# Changes to a minibinder against a CGNR zinc finger protein

The target was a zinc finger CGNR domain-containing protein from Xanthomonadales.

Target sequence: MDALNLDPGSYGGTYKLVGGRPSLDFINTVSWPETEREHDWLSSAENAKRWFAAVGLPFPRSKEVDLSALHATRRMLASALRPLAHGEQATASAIATIGKAAGHAYQARLIDPQTLTWHWPAPRSATEALSPILLDAAELLTSGTHERLRFCPSCDWLFEDQTRNGQRRWCDMADCGSRDKSRRYYQRSKH

Starting binder sequence: MPRLTKEQLTPKERDAFRGVAEEMVDDGADREDAFEYGRRNIPKRFRLALLQLFAEVEAERAAQ

In silico complex, binder last:
């Protein structure tokens, strides 16, 4: 999986789409959550524009997009989905919040009269741009696939294990599975 | 906030962190490596459980 061209600022790492669906990729716009290395990839409007483009979702063209709506929604989704990935229950209020938000998101979808398919209209705000992500989160919760919702023990990113055997343990086997640990251990053993 | 022991992990958490411990032991890491890995990479609440799982895997591998 290739890293997205997001401005990392002073952070030395990269961002990749490894969640397996947009709602999880959106939660994963914080690297190393709850650690001293924590980094927010949605700290600028330019990164937000690039992220939405990378996941194939429309985003407002305005330079003055309200990033606080993105951050608040990301926190809300993480508060519901991260416990499930850890084998805990989400709170009833977090689940109800997702359900209500998804209801509004369904109202925002339009049928294209030419293709007779659903499409998302061009959003005028960050709140409107979040509708497809909120719908995806509700689909995750309600489709039974939450059983395959996992967390990466190396970086705590969330992913849906889409393997036939349900045996995926890492968000990215090339980066989080073994390579970084082996390189670190090899360097130490030279001393 | 309280640090979790390996017995306090959910089954999903225990499976995930046991995988980390297994890879470290099988790669020849020692307990100092596991401590530093936890400090750099793992949320604080799981660091004790990771060290406990590391010790458990070490004992299992030594018995083989």
């Amino acid at each position: 999986m290739d890293a997205l061209n997001l401005d990392p600022g002073s952070y030395g790492g990269t961002y990749k789409l490894v969640g397996g669906r947009p709602s999880l990729d959106f939660i994963n716009t914080v690297s190393w959550p709850e650690t001293e290395r924590e980094h927010d990839w949605l700290s600028s409007a330019e990164n937000a524009k690039r992220w939405f483009a990378a996941v194939g979702l429309p985003f407002p063209r305005s330079k003055e997009v309200d990033l606080s709506a993105l951050h608040a929604t990301r926190r809300m989704l993480a508060s519901a989905l991260r416990p499930l990935a850890h084998g805990e229950q989400a709170t009833a209020s977090a689940i109800a919040t997702i359900g209500k938000a998804a209801g509004h998101a369904y109202q925002a979808r339009l049928i294209d009269p030419q293709t007779l398919t659903w499409h998302w209209p061009a959003p005028r705000s960050a709140t409107e741009a979040l509708s497809p992500i909120l719908l995806d989160a509700a689909e995750l919760l309600t489709s039974g696939t939450h059983e395959r919702l996992r967390f990466c023990p190396s970086c705590d990113w969330l992913f849906e294990d889409q393997t036939r055997n349900g045996q995926r343990r890492w968000c990215d086997m090339a980066d989080c599975g073994s390579r970084d640990k082996s390189r670190r251990y090899y360097q130490r053993s030279k001393h | 906030m309280p640090r979790l022991t390996k017995e306090q992990l959910t089954p999903k958490e225990r499976d995930a962190f046991r995988g980390v411990a297994e890879e470290m032991v099988d790669d020849g890491a020692d307990r100092e490596d596991a401590f530093e890995y936890g400090r750099r990479n793992i949320p604080k609440r799981f660091r004790l459980a990771l060290l406990q799982l590391f010790a458990e895997v070490e004992a299992e591998r030594a018995a083989q």

All structures and binding outcomes here were computer predictions, not measurements.

## Round 1

The binder changes Q8→N, E13→I, E22→N and N41→A together lowered predicted affinity. The variant could not be placed reliably on the target. Beforehand, E13 had hydrogen-bonded to target H86, E22 had paired with target R169, and N41 had touched target W32 and R37. Removing those polar groups may have mattered, but no single change could be blamed.

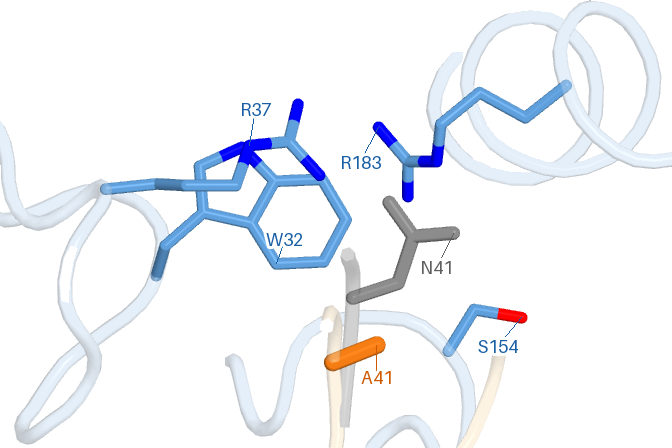
N41→A near target W32, R37, S154 and R183, with the old side chain in gray, the new one in orange and target residues in blue. Only one of the repeated predictions is pictured each time, with dashes for its possible hydrogen bonds; a bond that most other predictions lack is treated as absent in the text.

## Round 2

F17→G, in the binder's first helix, was disfavored by the calculation. The phenyl ring had rested against target F151 and P153, and without it no dependable binding arrangement emerged. Glycine probably both emptied this nonpolar contact and loosened the helix.

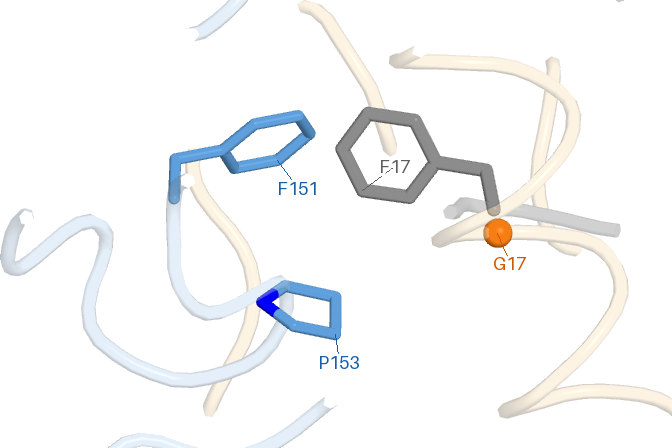
F17→G beside target F151 and P153.

## Round 3

With F46→Q in the binder's third helix, predicted affinity fell. F46 had leaned on target H86, whereas the glutamine variant's placement was uncertain. A polar amide may have been a poor substitute for hydrophobic bulk here.

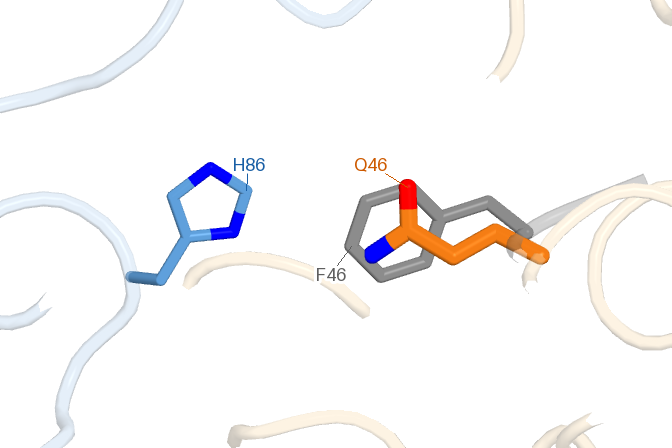
F46→Q near target H86, with the variant overlaid on the earlier design's pose.

## Round 4

E23→D, in the first helix, left predicted affinity about the same and was not kept. Glutamate had lain against target W170, while the shorter aspartate formed a salt bridge with target R169. The binder shifted, and its R45 lost a salt bridge to target E34. The gains and losses may have cancelled out.

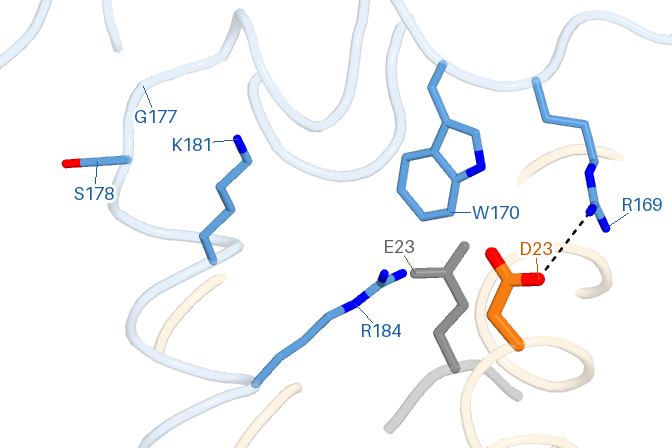
E23→D among target R169, W170, G177, S178, K181 and R184.

## Round 5

F46→I ranked about level with the starting design, which remained the best design so far. Isoleucine made no lasting target contact, and binder R45 lost its pairing with target E34. The ring's contact with target H86 thus seemed dispensable. Since glutamine had fared worse, hydrophobic character may have mattered more, perhaps for the binder's own fold.

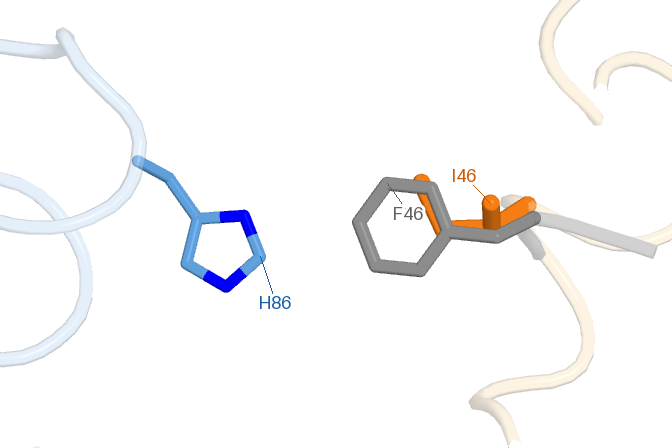
F46→I near target H86.

## Round 6

When D15→R, D27→E, G28→D and R45→E were combined, predicted affinity fell sharply. No reliable pose was found. Two changes reversed charges in salt bridges, from D15 to target R169 and from R45 to target E34, plausibly turning attraction into repulsion. D27 and G28 had lacked steady target contacts, although replacing a loop glycine could have strained the fold. The effects could not be separated.

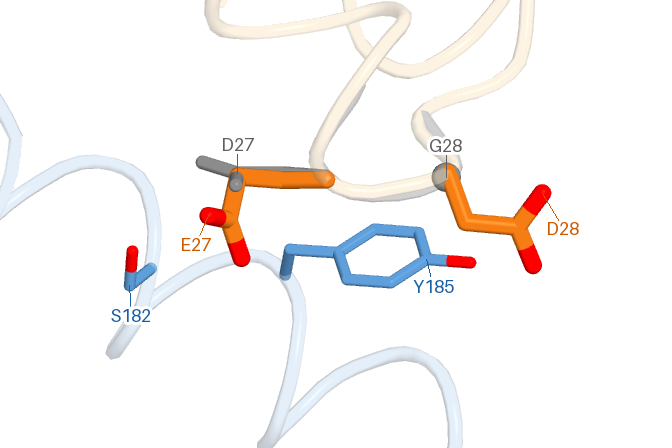
D27→E and G28→D near target S182 and Y185, with the variant overlaid on the earlier design's pose.

## Round 7

E13→Q, in the first helix, raised predicted affinity greatly and gave the best design so far. Glutamate had hydrogen-bonded to target H86 and packed against H86 and F151, but it had also sat close to the target's acidic E88. Glutamine kept those contacts and added a hydrogen bond to E88. An amide of nearly the same shape had apparently replaced repulsion with attraction. Elsewhere, binder M24 and A29 gained contact with target Y186, while R45 lost its bridge to target E34.

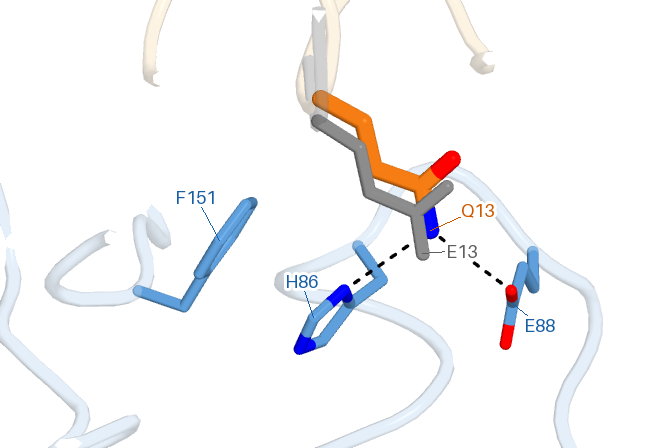
E13→Q with target H86, E88 and F151.

## Round 8

M24→L, further along the first helix, ranked higher and was carried forward with Q13. Methionine had packed against target Y186, but leucine only grazed it, and binder A29 lost contact with that ring. The contacts did not explain the gain.

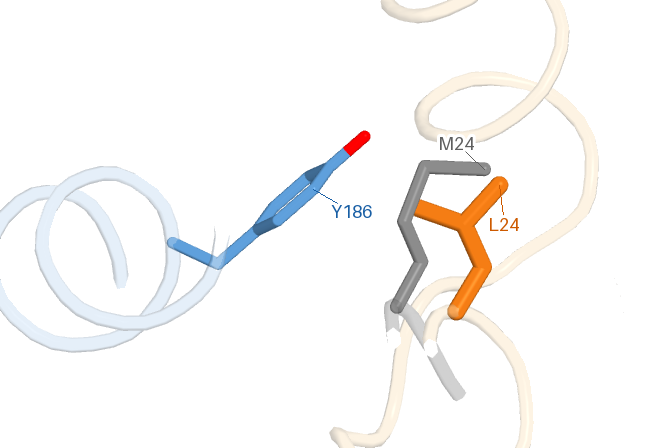
M24→L beside target Y186.

## Round 9

Predicted affinity decreased with Q13→I. Isoleucine still lay against target H86 and F151 but could not hydrogen-bond to H86 or E88, suggesting that nonpolar contact alone was insufficient here. The binder also moved. Its K12 gained contact with target A85 and E147, its V20 left target P153, and its E23 lost a hydrogen bond to target W170 while approaching the like-charged target D180.

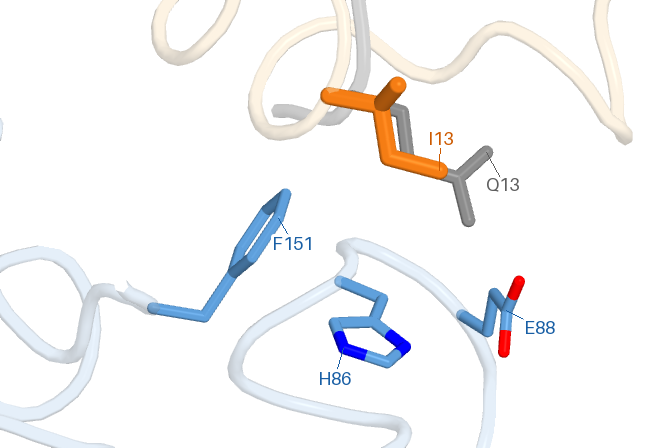
Q13→I with target H86, E88 and F151.

## Round 10

Q13→R was strongly disfavored by the calculation. Arginine retained the contacts with target H86 and F151 and formed a salt bridge with E88, while binder E23 lost its hydrogen bond to target W170. These contacts hardly accounted for so large a drop. The longer, charged side chain may have fitted poorly where glutamine had sat comfortably.

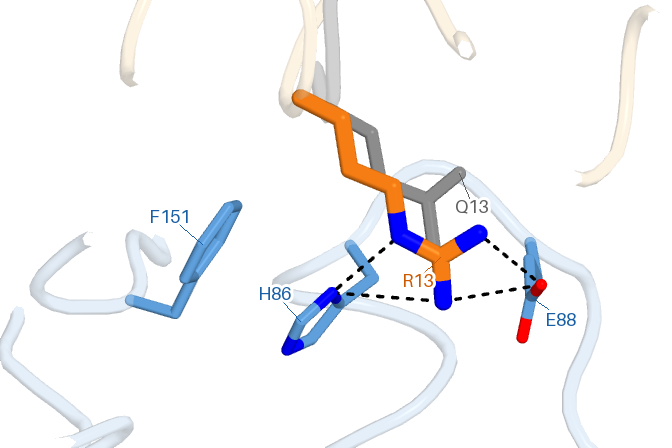
Q13→R with target H86, E88 and F151.

## Round 11

With R3→Q, Q8→E, A16→G and F17→Y together, predicted affinity increased, and all four entered the best design so far. Loop positions 3 and 8 had no steady target contact before or after. In the first helix, tyrosine preserved the aromatic packing against target F151 and P153. Alanine had also touched both, but glycine only brushed P153.

The binder settled differently, with N41 again meeting target W32 and R37, and R45 forming a salt bridge with target E88. Hydrogen bonds were lost from binder K12 to the target backbone at L84 and H146, and from binder E23 to target W170. The repositioning may have helped, but no one change could be credited.

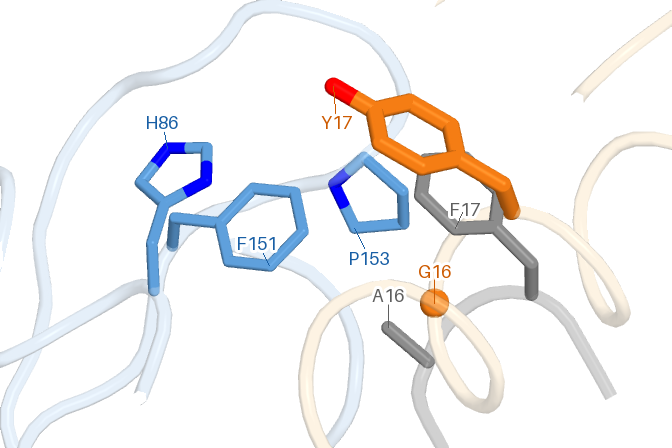
F17→Y and A16→G near target H86, F151 and P153.

## Round 12

R45→T, in the third helix, ranked lower than the best design so far. The short, neutral threonine lost the salt bridge to target E88 and found no other steady partner. New contacts from binder D15 to target R169 and from binder D33 to target Y185 apparently did not compensate.

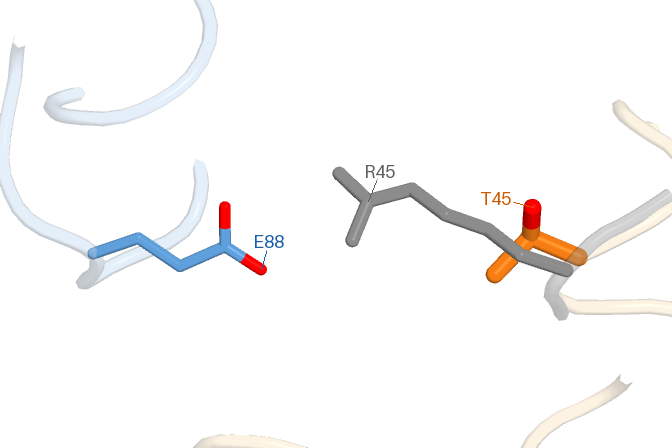
R45→T near target E88.

## Round 13

R45→P lowered predicted affinity. Proline gave up the pairing with target E88, although binder D15 gained a backbone hydrogen bond to target R169. Proline can disturb a helix, but the missing charge pair was the simpler explanation, since it also fitted threonine.

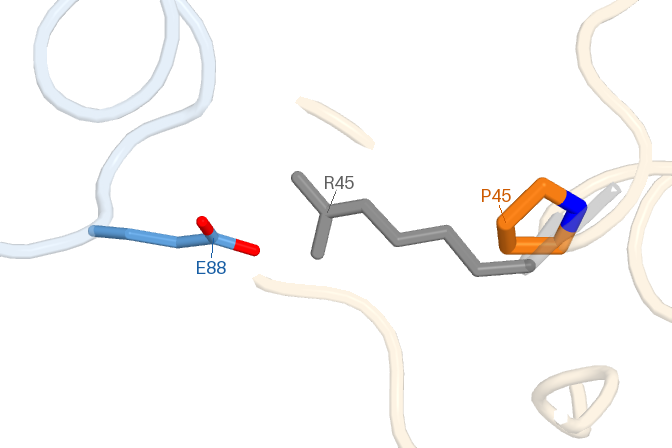
R45→P near target E88.

## Round 14

The combination of V20→L, E23→W, R40→T and N41→Q, spanning the first two helices, was disfavored by the calculation. Leucine kept valine's contacts with target P153 and W170. Tryptophan spread over target W170, G177, S178, R179 and S182 but gave up the salt bridge to R184. Threonine removed a like charge near target R37, and glutamine added target Y185 to asparagine's contacts.

Binder K12, E22 and D27 also gained polar contacts, so a broader interface was not enough. The lost bridge to target R184 was one possible cause, though this round did not isolate it.

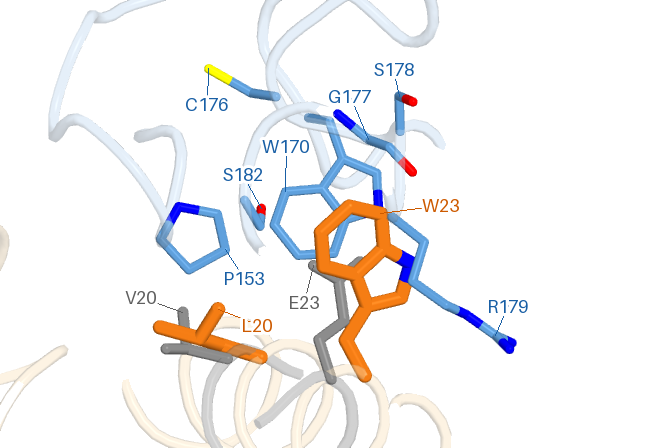
E23→W and V20→L among target P153, W170, G177, S178, R179 and S182.

## Round 15

After K12→R, E22→A, N41→F and R45→K, predicted affinity fell. Arginine at 12 added hydrogen bonds to the target backbone at L84, A85 and E147, and alanine removed only a glancing contact with target R169. However, phenylalanine lost the hydrogen bond to target R37, lysine scarcely reached target E88, and binder E23 came off target W170. Together these losses may have outweighed the new bonds.

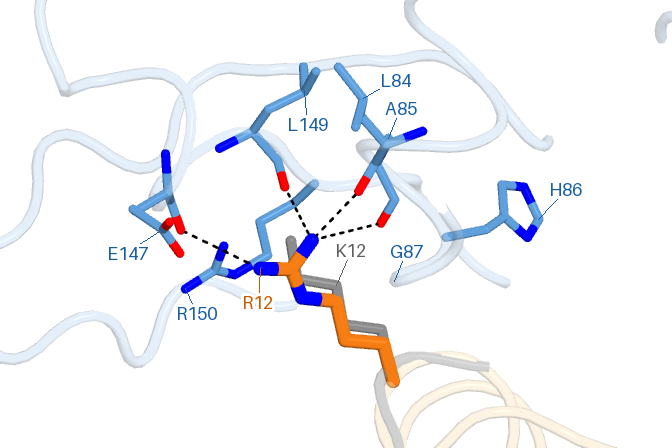
K12→R with target L84, A85, H86, G87, E147, L149 and R150.

## Round 16

R45→L decreased predicted affinity. The bridge to target E88 disappeared, while binder D15 gained a backbone hydrogen bond to target R169 and binder D27 met target S182. Because leucine suits helices well, this result pointed further toward the lost charge pair as the cost of replacing R45.

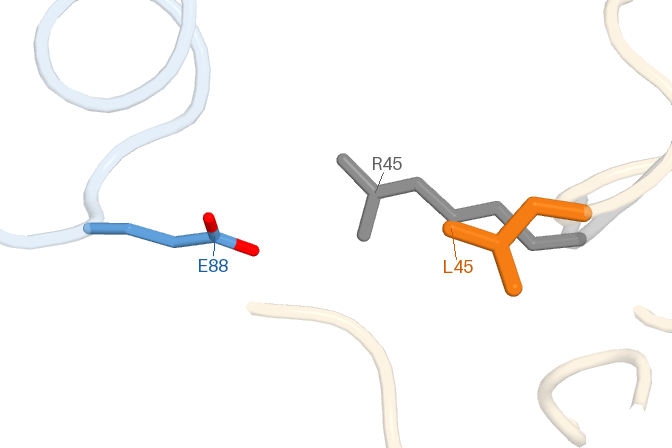
R45→L near target E88.

## Round 17

The E23→F variant ranked lower. Glutamate had lain against target W170 and paired with R184, whereas phenylalanine rested on target R179 and S182. Binder D27 gained a hydrogen bond to target Y186. Taken with the tolerated aspartate and the disfavored combination containing tryptophan, this suggested that an acid suited this arginine-rich surface better than an aromatic ring.

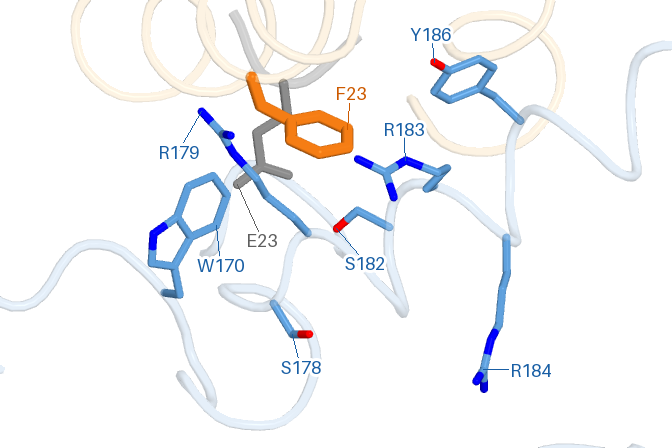
E23→F among target W170, S178, R179, S182, R183, R184 and Y186.

## Round 18

Q13→R was tried again, now on the design from round 11, and predicted affinity fell steeply. Arginine kept the contacts with target H86 and F151 but traded the hydrogen bond to E88 for a salt bridge with target D156. Binder Y17 came away from target F151 and P153, and binder K12 lost its hydrogen bond to the backbone of target L149. In both settings, accommodating arginine seemed to cost contacts elsewhere along the helix.

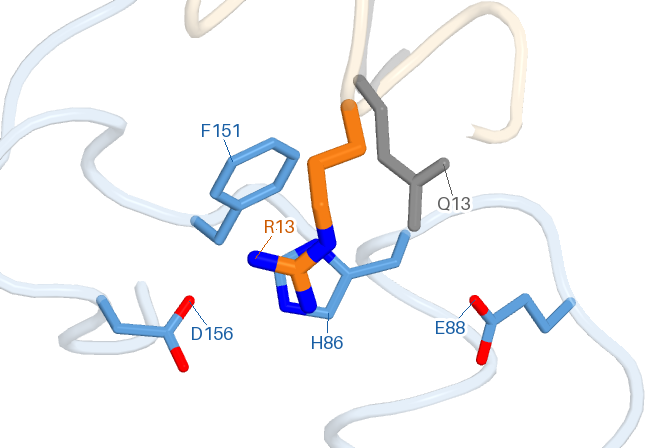
Q13→R with target H86, E88, F151 and D156.

## The final design

The best design overall came from round 11 and carried R3→Q, Q8→E, E13→Q, A16→G, F17→Y and M24→L. It ranked far higher than the start, and its interface was predicted with confidence.

Final binder sequence: MPQLTKEELTPKQRDGYRGVAEELVDDGADREDAFEYGRRNIPKRFRLALLQLFAEVEAERAAQ

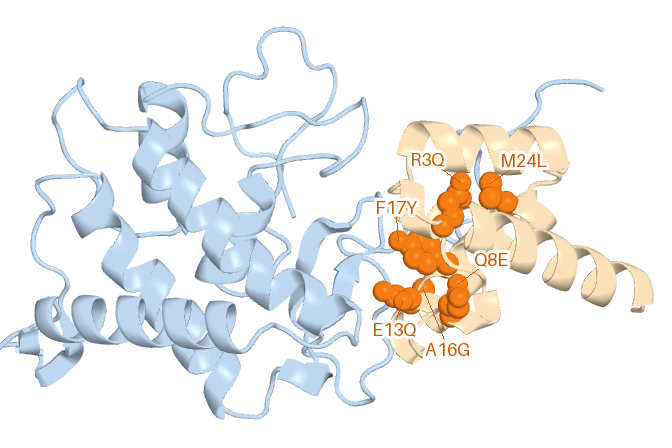
The final complex, with the target in pale blue, the binder in pale orange and side chains that differ from the start as orange spheres.

## What the predictions favored

The binder's first helix carried most of the interface. The clearest preference was for glutamine at 13, a neutral side chain able to hydrogen-bond to both target H86 and E88. Nearby, binder T10 and K12 bonded to the target backbone, while an aromatic ring at 17 and valine at 20 covered target F151, P153 and W170. Leucine was favored over methionine at 24, and in the final model it joined binder Y37 against target Y186.

Around these contacts, the favored design matched the target's charges. Its acids at 15, 23, 27 and 33 paired with target R169, R184 and R188, though only position 23 was tested alone. Binder N41 hydrogen-bonded to target R37. The third helix did best with arginine at 45, reaching target E88, and a hydrophobic residue at 46.

The predictions argued against glutamate, isoleucine or arginine at binder position 13, glycine at 17, an aromatic ring at 23, uncharged residues at 45 and glutamine at 46. They favored side chains that matched the local size and polarity over those that merely added contacts.